Let's begin with a tryptophan. It sits on a loop of our target, a ClbS/DfsB family four-helix bundle protein from the Terrabacteria group, and offers a broad aromatic face to our 72-residue minibinder. Every structure and outcome you will meet is a computer prediction, with nothing measured at the bench.

Here is the target: MARPTTKATLIEASTSKYTELINLLGSMTPEEINQPFSFDLSKEKGAHWQRDQNIHDVLIHLHEWHKLLIDWVVSNQQGEAKPFLREGYNWRNYGAMNDAFQEENQDSSYQEALTLFQASHERVMALLADFSTDQLFTKKVFLWVGGSTLGSYFVSSTASHYDWAIKKIKKFKKALAVGKDIN

And here is the starting binder: QLSPEEEFLAQLRRALRRLAAAASSDDDDDDDDDDDDDDDDDDDDDDPFAIIWAEQYQDQNPPLFQALLSQV

This is the structural model for those sequences.
């Protein structure tokens, strides 16, 4: 799948992957939804395989990154300089920030996480609507974006992130169907 | 298990390879394969934000970015 480079293809990809994720979740029973993950960590090397314990944690992770994007765009558009990542984190150590997101949100249910995710998706898409293709995909239009593009942040926070979540949940669902030991 | 620094470098390396593949116009297939026994998870470990970090890093540190590409 080609990474979007226009506003129209960004909206299309984000909407398509969002719908795919929602449909995937809707195809699962409450038992499947609430089953803890048990990926084979000898094969699955990224930290997120250990971090995310269930589908709830995946949805919280998506939602928290939506909030980073929204707060970053809104603050900088108002002229209040703010880095994208939470204070104290950078692109070399944000794994610890992801752990904090998971740890901080253990009081919510799956349904609450889903509601939060859906709401923040809509807020991100509403925010995206205010920008032109040039504002999104031309470098250096906004000084606070740095060496990337604003559109790339939107792609990563929506279509690409949802694709990541879909792959993870499909791998989990597939393992349940085969009856393999997920623990 | 990977330290935070090791995980960052792994994600950056994968992002750089994706950027190189896109430049060659090599199409990766959809992530939803019909083949159910394919469990290679390299694409599943890709950080959706690593491309952004690579672009920021390249913009700020062109010689170091090229050195990192050759080492990782």
């Amino acid at each position: 799948m080609a990474r979007p480079t226009t506003k129209a293809t960004l909206i299309e990809a984000s909407t398509s992957k969002y719908t795919e994720l929602i449909n995937l979740l809707g195809s699962m029973t409450p038992e499947e939804i609430n089953q803890p993950f048990s990926f084979d960590l000898s094969k699955e090397k990224g930290a997120h395989w250990q971090r995310d314990q269930n589908i709830h944690d995946v949805l919280i992770h998506l939602h928290e990154w939506h909030k980073l994007l929204i707060d970053w765009v809104v603050s900088n558009q108002q002229g209040e300089a703010k880095p994208f990542l939470r204070e104290g984190y950078n692109w070399r150590n944000y794994g610890a920030m992801n752990d904090a997101f998971q740890e901080e949100n253990q009081d919510s249910s799956y349904q609450e996480a889903l509601t939060l995710f859906q709401a923040s998706h809509e807020r991100v898409m509403a925010l995206l609507a205010d920008f032109s293709t040039d504002q999104l995909f031309t470098k250096k239009v906004f000084l606070w974006v740095g060496g990337s593009t604003l559109g790339s942040y939107f792609v990563s926070s929506t279509a690409s992130h949802y694709d990541w979540a879909i792959k993870k949940i499909k791998k989990f669902k597939k393992a349940l169907a085969v009856g393999k030991d997920i623990n | 298990q990977l330290s935070p620094e090791e995980e960052f470098l792994a994600q950056l390396r994968r992002a750089l390879r994706r950027l190189a593949a896109a430049a060659s116009s090599d199409d990766d297939d959809d992530d939803d394969d019909d083949d159910d026994d394919d469990d290679d998870d390299d694409d599943d470990d890709d950080d959706p934000f690593a491309i952004i970090w690579a672009e920021q890093y390249q913009d700020q540190n062109p010689p170091l970015f090229q050195a990192l590409l050759s080492q990782v």

That tryptophan is the target's Trp91. The binder meets it with two helices, joined by a long, aspartate-rich loop. Each trial makes a few swaps in the best design so far, which we'll call the parent.

## Trial 1: Positions 1, 31 and 38

We start with Gln1Arg, Asp31Arg and Asp38Glu, at binder loop positions with no steady target contact. Looking at these swaps, the predicted binding verdict is neutral, and the parent stays. Arg1 only grazes the target's Lys45 and the others remain unengaged, so charge here probably matters little.

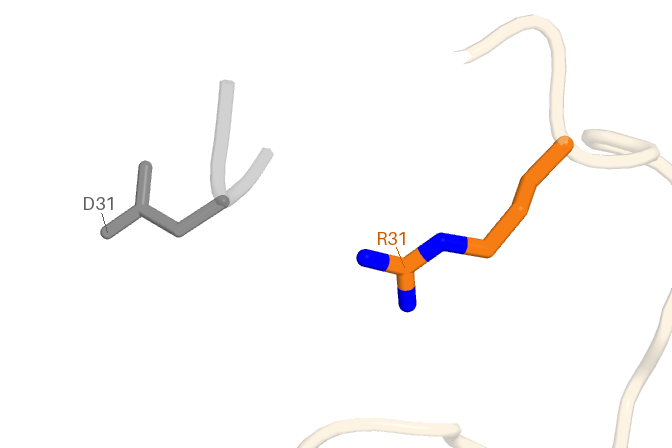
Asp31Arg, with the old binder laid onto the new pose, the old side chain gray and the new one orange; target residues, blue elsewhere, are too distant to draw. In every panel, a dashed line is a polar contact in that particular model; the discussion ignores those that don't recur across predictions.

## Trial 2: Positions 29, 30 and 36

Asp29Ser, Asp30Ser and Asp36Asn remove charges from the binder's long loop, none in steady contact with the target. Here's what they do: predicted affinity stays about the same, and we keep the parent. The new residues find no partners either, suggesting this stretch lies outside the interface.

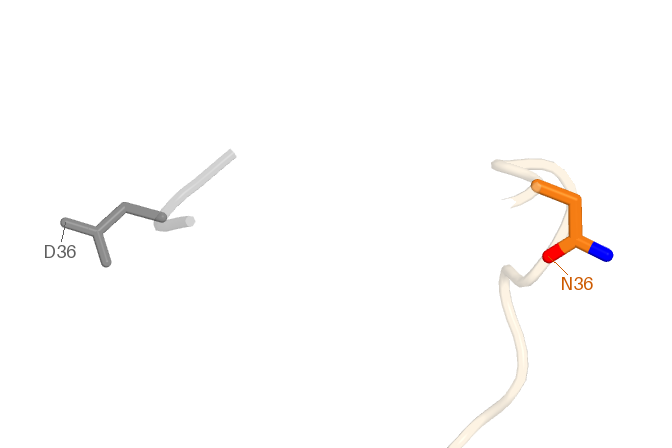
Asp36Asn, with the old binder laid onto the new pose and no target residue close enough to draw.

## Trial 3: Positions 53 and 55

Now to the binder's second helix, with Trp53Met and Glu55Asp. The tryptophan rests against the target's Trp91 and Tyr94, and the glutamate hydrogen-bonds to its Ser148. If these swaps are made, the binder is predicted to bind far better, and this becomes the parent.

Both new residues keep the same partners. In the binder's first helix, Pro4 now reaches the target's Arg92, and Gln11 hydrogen-bonds to its Tyr94. Perhaps a flexible methionine fits between the rings more easily than a bulky indole, though we can't separate the two swaps.

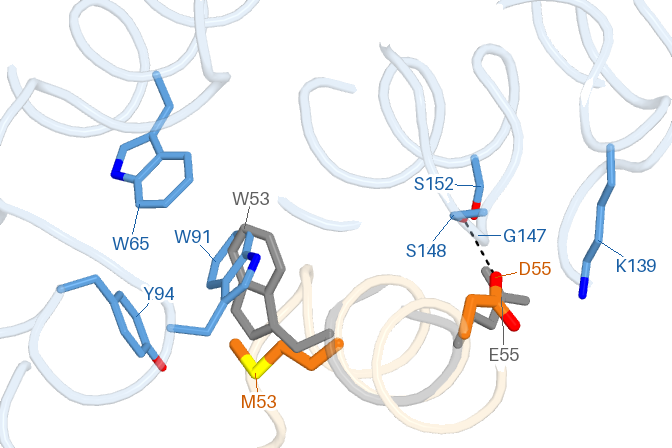
Trp53Met and Glu55Asp, with target residues including Trp91, Tyr94 and Ser148.

## Trial 4: Positions 5, 56 and 59

Next come Glu5Gln, Gln56Thr and Asp59Ser. The binder's Glu5 and Asp59 form salt bridges with the target's Arg92 and Lys140, respectively. Its Gln56 hydrogen-bonds to the target's Tyr153 and the backbone of Val145 and Gly147. Looking at this set, the predicted verdict is strongly unfavorable.

Both salt bridges disappear, and Thr56 leans on the target's Trp91, apparently too short to reach the old partners. Any of these losses could contribute.

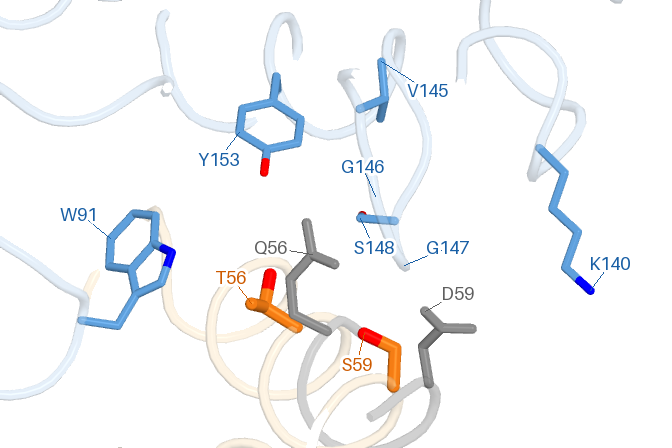
Gln56Thr and Asp59Ser, with target residues including Trp91, Lys140, Val145, Gly147 and Tyr153.

## Trial 5: Positions 8, 52 and 56

Consider Phe8Lys, Ile52Met and Gln56Arg. The binder's Phe8 lies against the target's Trp91 and Arg92, Ile52 lies against its Ser152 and Tyr153, and Gln56 makes the hydrogen bonds we just met. Here's what the swaps do: they lower predicted affinity sharply.

No reliable pose emerges, so we can't read new contacts. Placing lysine near the target's Arg92, or crowding its backbone with arginine, could plausibly hurt.

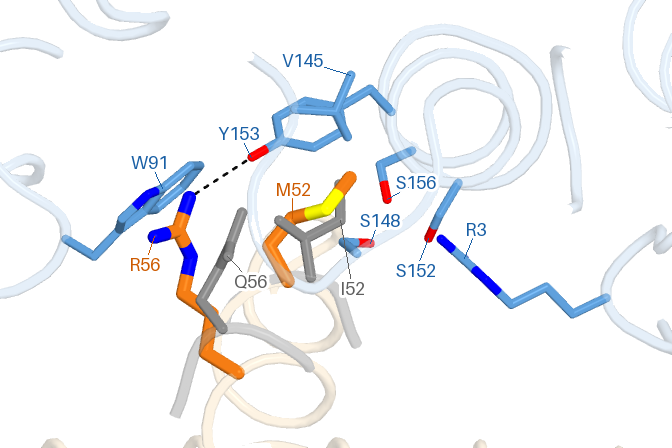
Ile52Met and Gln56Arg, with target residues including Val145, Ser152 and Tyr153.

## Trial 6: Positions 41, 49 and 59

Take Asp41Gly, Phe49Met and Asp59Tyr. The binder's Asp41 has no steady partner, while Asp59 pairs with the target's Lys140. Phe49, late in the binder's loop, nestles among the target's Trp65, Phe84, Trp91, Ser156, Ser157 and His161. With these swaps, the binder is expected to bind far worse.

Met49 loses the target's Phe84, Ser157 and His161, and Tyr59 trades the salt bridge for contact with its Gly146 and Gly147. An underfilled pocket and a lost charge pair are both suspects.

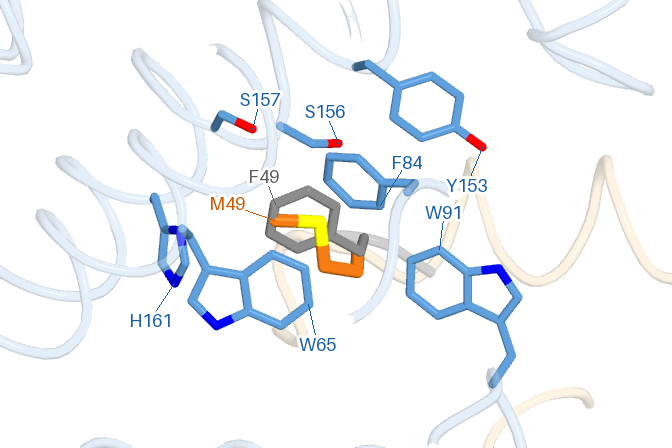
Phe49Met, with target residues including Trp65, Phe84, Trp91 and His161.

## Trial 7: Positions 11, 38 and 53

Here we have Gln11Ile, Asp38Glu and Met53Leu. The binder's Gln11 hydrogen-bonds to the target's Tyr94, Met53 touches that ring and Trp91, and Asp38 is unengaged. Looking at these swaps, the predicted verdict is unfavorable.

Ile11 only brushes the target's Tyr94, and Leu53 keeps Trp91 alone. The binder's Glu5 also loses its salt bridge. Since Asp38Glu appeared in a neutral trial, the looser hold around the tyrosine seems the likelier cause.

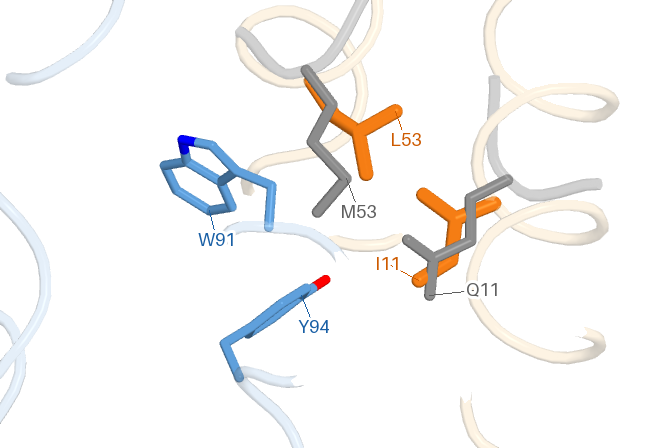
Met53Leu and Gln11Ile, with the target's Trp91 and Tyr94.

## Trial 8: Positions 49 and 51

Now Phe49Met comes with Ile51His. The binder's Phe49 fills the aromatic pocket, and Ile51, in the second helix, touches the target's Arg3. Here's what the pair does: predicted affinity falls steeply.

His51 keeps the arginine contact, while Met49 again loses the target's Phe84, Ser157 and His161. Seeing this with different companion swaps suggests that the pocket needs a broad, flat ring.

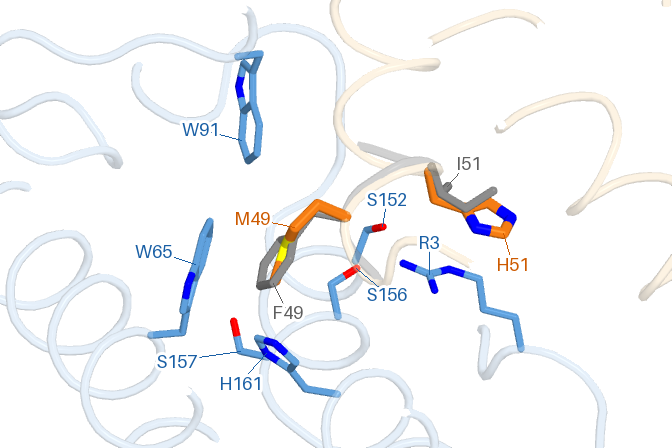
Phe49Met and Ile51His, with target residues including Arg3, Trp65, Trp91 and His161.

## Trial 9: Positions 4 and 48

Pro4Glu and Pro48Ile replace two binder prolines. Pro4 touches the target's Arg92. Pro48 sits against its Ser160, His161 and Trp164, with a backbone hydrogen bond to Ser156. If both swaps are made, the binder is predicted to bind far worse.

Glu4 finds no steady partner. Ile48 keeps the proline's neighbors, yet the pose shifts and the binder's Gln11 and Asp47 lose their hydrogen bonds to the target's Tyr94. Proline's backbone constraint may have held the loop in register.

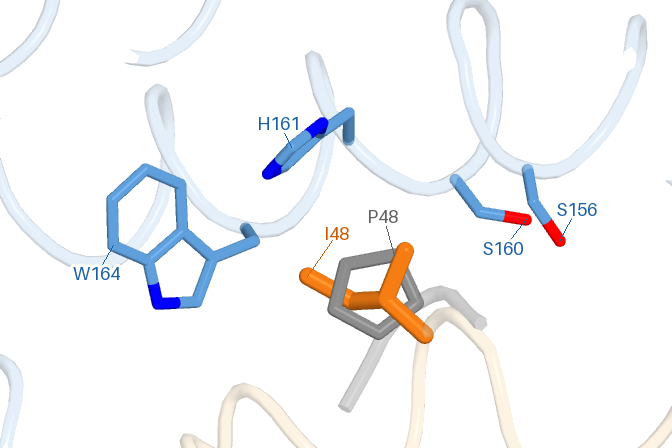
Pro48Ile, with the target's Ser156, Ser160, His161 and Trp164.

## Trial 10: Positions 8 and 52

Phe8Tyr adds a hydroxyl to the binder ring beside the target's Trp91 and Arg92. Ile52Val trims the side chain touching its Ser152 and Tyr153. Looking at the pair, the predicted verdict is unfavorable.

Both keep their partners, so the local contacts explain little. The binder's Phe49 does lose the target's His161, hinting that the packing has loosened.

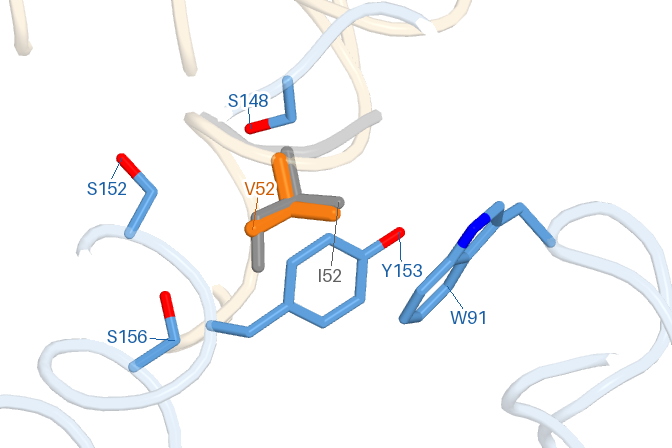
Ile52Val, with target residues including Trp91, Ser152 and Tyr153.

## Trial 11: Positions 35, 47 and 56

Next are Asp35Gly, Asp47Asn and Gln56His. The binder's Asp35 is unengaged, Asp47 touches and hydrogen-bonds to the target's Tyr94, and Gln56 bonds to its Val145, Gly147 and Tyr153. Here's what these swaps do: they lower predicted affinity.

Asn47 keeps the hydrogen bond but loses the packing. His56 retains the target's Gly147 and Tyr153 but misses Val145. A rigid ring may imitate glutamine's amide only partly, though the swaps aren't tested separately.

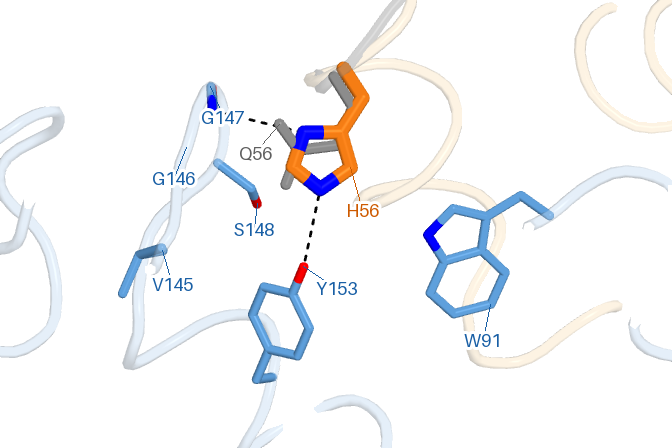
Gln56His, with target residues including Val145, Gly147 and Tyr153.

## Trial 12: Positions 38 and 48

Asp38Tyr changes an unengaged binder residue, and Pro48Gln replaces the proline beside the target's Ser160, His161 and Trp164. With these swaps, the binder is expected to bind far worse.

Tyr38 finds no partner. Gln48 adds a hydrogen bond to the target's Ser160, but the pose shifts and the binder's Phe8 leaves Trp91. Both replacements for Pro48 have now come with a shifted pose, supporting the idea that it shapes the loop.

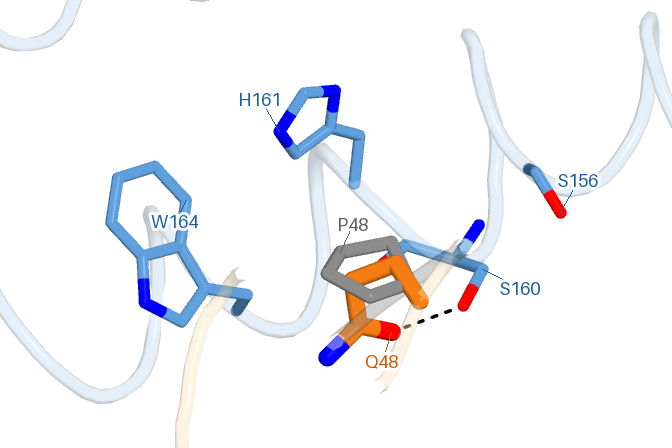
Pro48Gln, with the target's Ser156, Ser160, His161 and Trp164.

## Trial 13: Positions 45 and 47

Consider Asp45Leu and Asp47Gln, in the binder's loop. Asp45 hydrogen-bonds to the target's His48, Trp49 and Gly46 backbone, and Asp47 to its Tyr94. Looking at these swaps, the predicted verdict is unfavorable.

The pose moves, Leu45 merely skims the target's Tyr94, and Gln47 has no steady contact. Leucine's side chain cannot hydrogen-bond, and these short acids probably help anchor the loop.

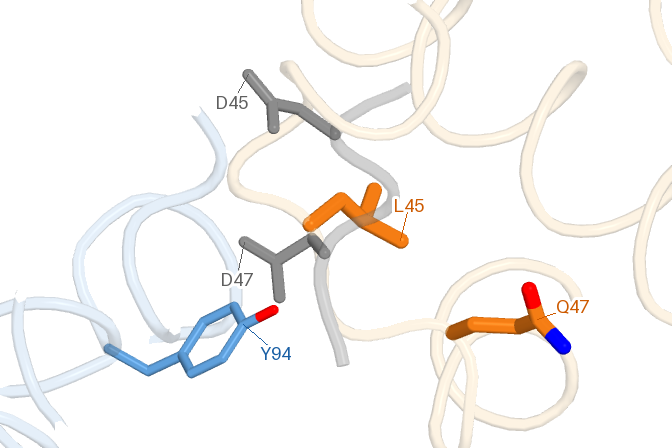
Asp45Leu and Asp47Gln beside the target's Tyr94, with the old binder laid onto the new pose.

## Trial 14: Positions 35, 53 and 56

Take Asp35Glu, Met53Pro and Gln56Phe. The binder's Asp35 is free, Met53 touches the target's Trp91 and Tyr94, and Gln56 bonds to its Val145, Gly147 and Tyr153. Here's what they do: predicted affinity drops sharply.

There is no trustworthy pose to inspect. Proline tends to break helices, and phenylalanine cannot replace glutamine's hydrogen bonds, so either might be responsible.

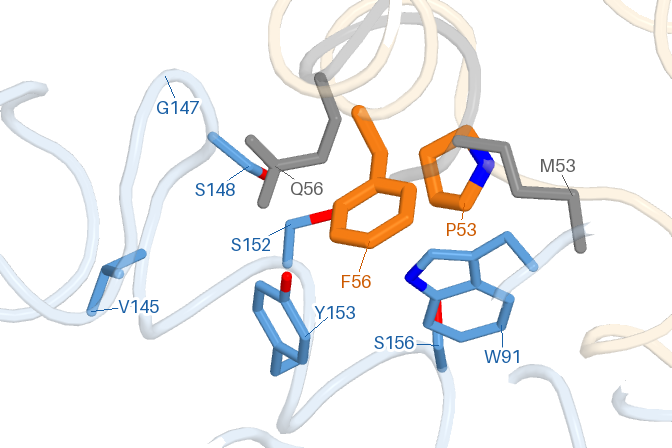
Met53Pro and Gln56Phe, with target residues including Trp91, Val145, Gly147 and Tyr153.

## Trial 15: Positions 8, 10 and 54

Now we combine Phe8Tyr, Ala10Arg and Ala54Leu. The binder's Phe8 lies against the target's Trp91 and Arg92, while neither alanine, one in each helix, has a steady target contact. If these swaps are made, the binder is predicted to bind better, and this becomes the parent.

Tyr8 keeps both partners, while Arg10 and Leu54 stay off the target. The binder's Asp44 gains a salt bridge with the target's Lys171, and Gln11 loses its bond to Tyr94. But Phe8Tyr and those same contact changes also appeared in trial 10, with the opposite outcome. The contacts don't explain the gain; Arg10 or Leu54 might steady the binder itself.

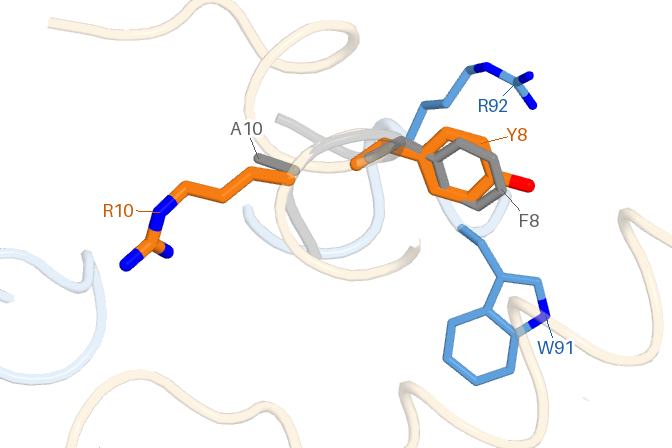
Phe8Tyr and Ala10Arg, with the target's Trp91 and Arg92.

## What this target wants

The best design overall carries Trp53Met and Glu55Asp, followed by Phe8Tyr, Ala10Arg and Ala54Leu. It is predicted to bind far better than the start, with a confidently modelled interface.

Here is its sequence: QLSPEEEYLRQLRRALRRLAAAASSDDDDDDDDDDDDDDDDDDDDDDPFAIIMLDQYQDQNPPLFQALLSQV

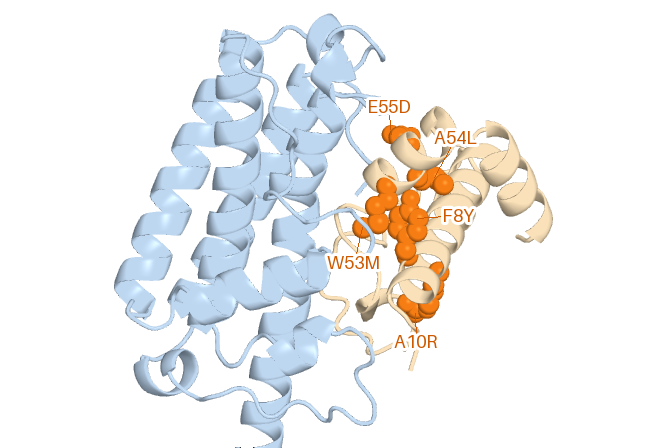
The final complex, with the target pale blue, the binder pale orange and side chains that differ from the start as orange spheres.

Remembering that every swap had company, what do the predictions favor? First, a nonpolar core: binder Phe49 in the pocket lined by the target's Trp65, Phe84 and Trp91, with Pro48 beside it against Trp164. Around the target's Trp91, they favor an aromatic ring at binder position 8, isoleucine at 52, and methionine at 53, which also reaches Tyr94.

Second, they favor well-placed polar groups. The binder's Gln56 bonds to the target's loop backbone and Tyr153, and Asp45 and Asp47 hold its Gly46 and Tyr94. The binder's Glu5, Asp44, Asp55 and Asp59 pair with the target's Arg92, Lys171, Lys139 and Lys140, respectively.

The middle of the binder's long loop looks tolerant of change. What the predictions argue against is replacing Pro48 or Gln56, removing the ring at 49, putting proline in the second helix, or stripping away the acids that meet the target's positive charges.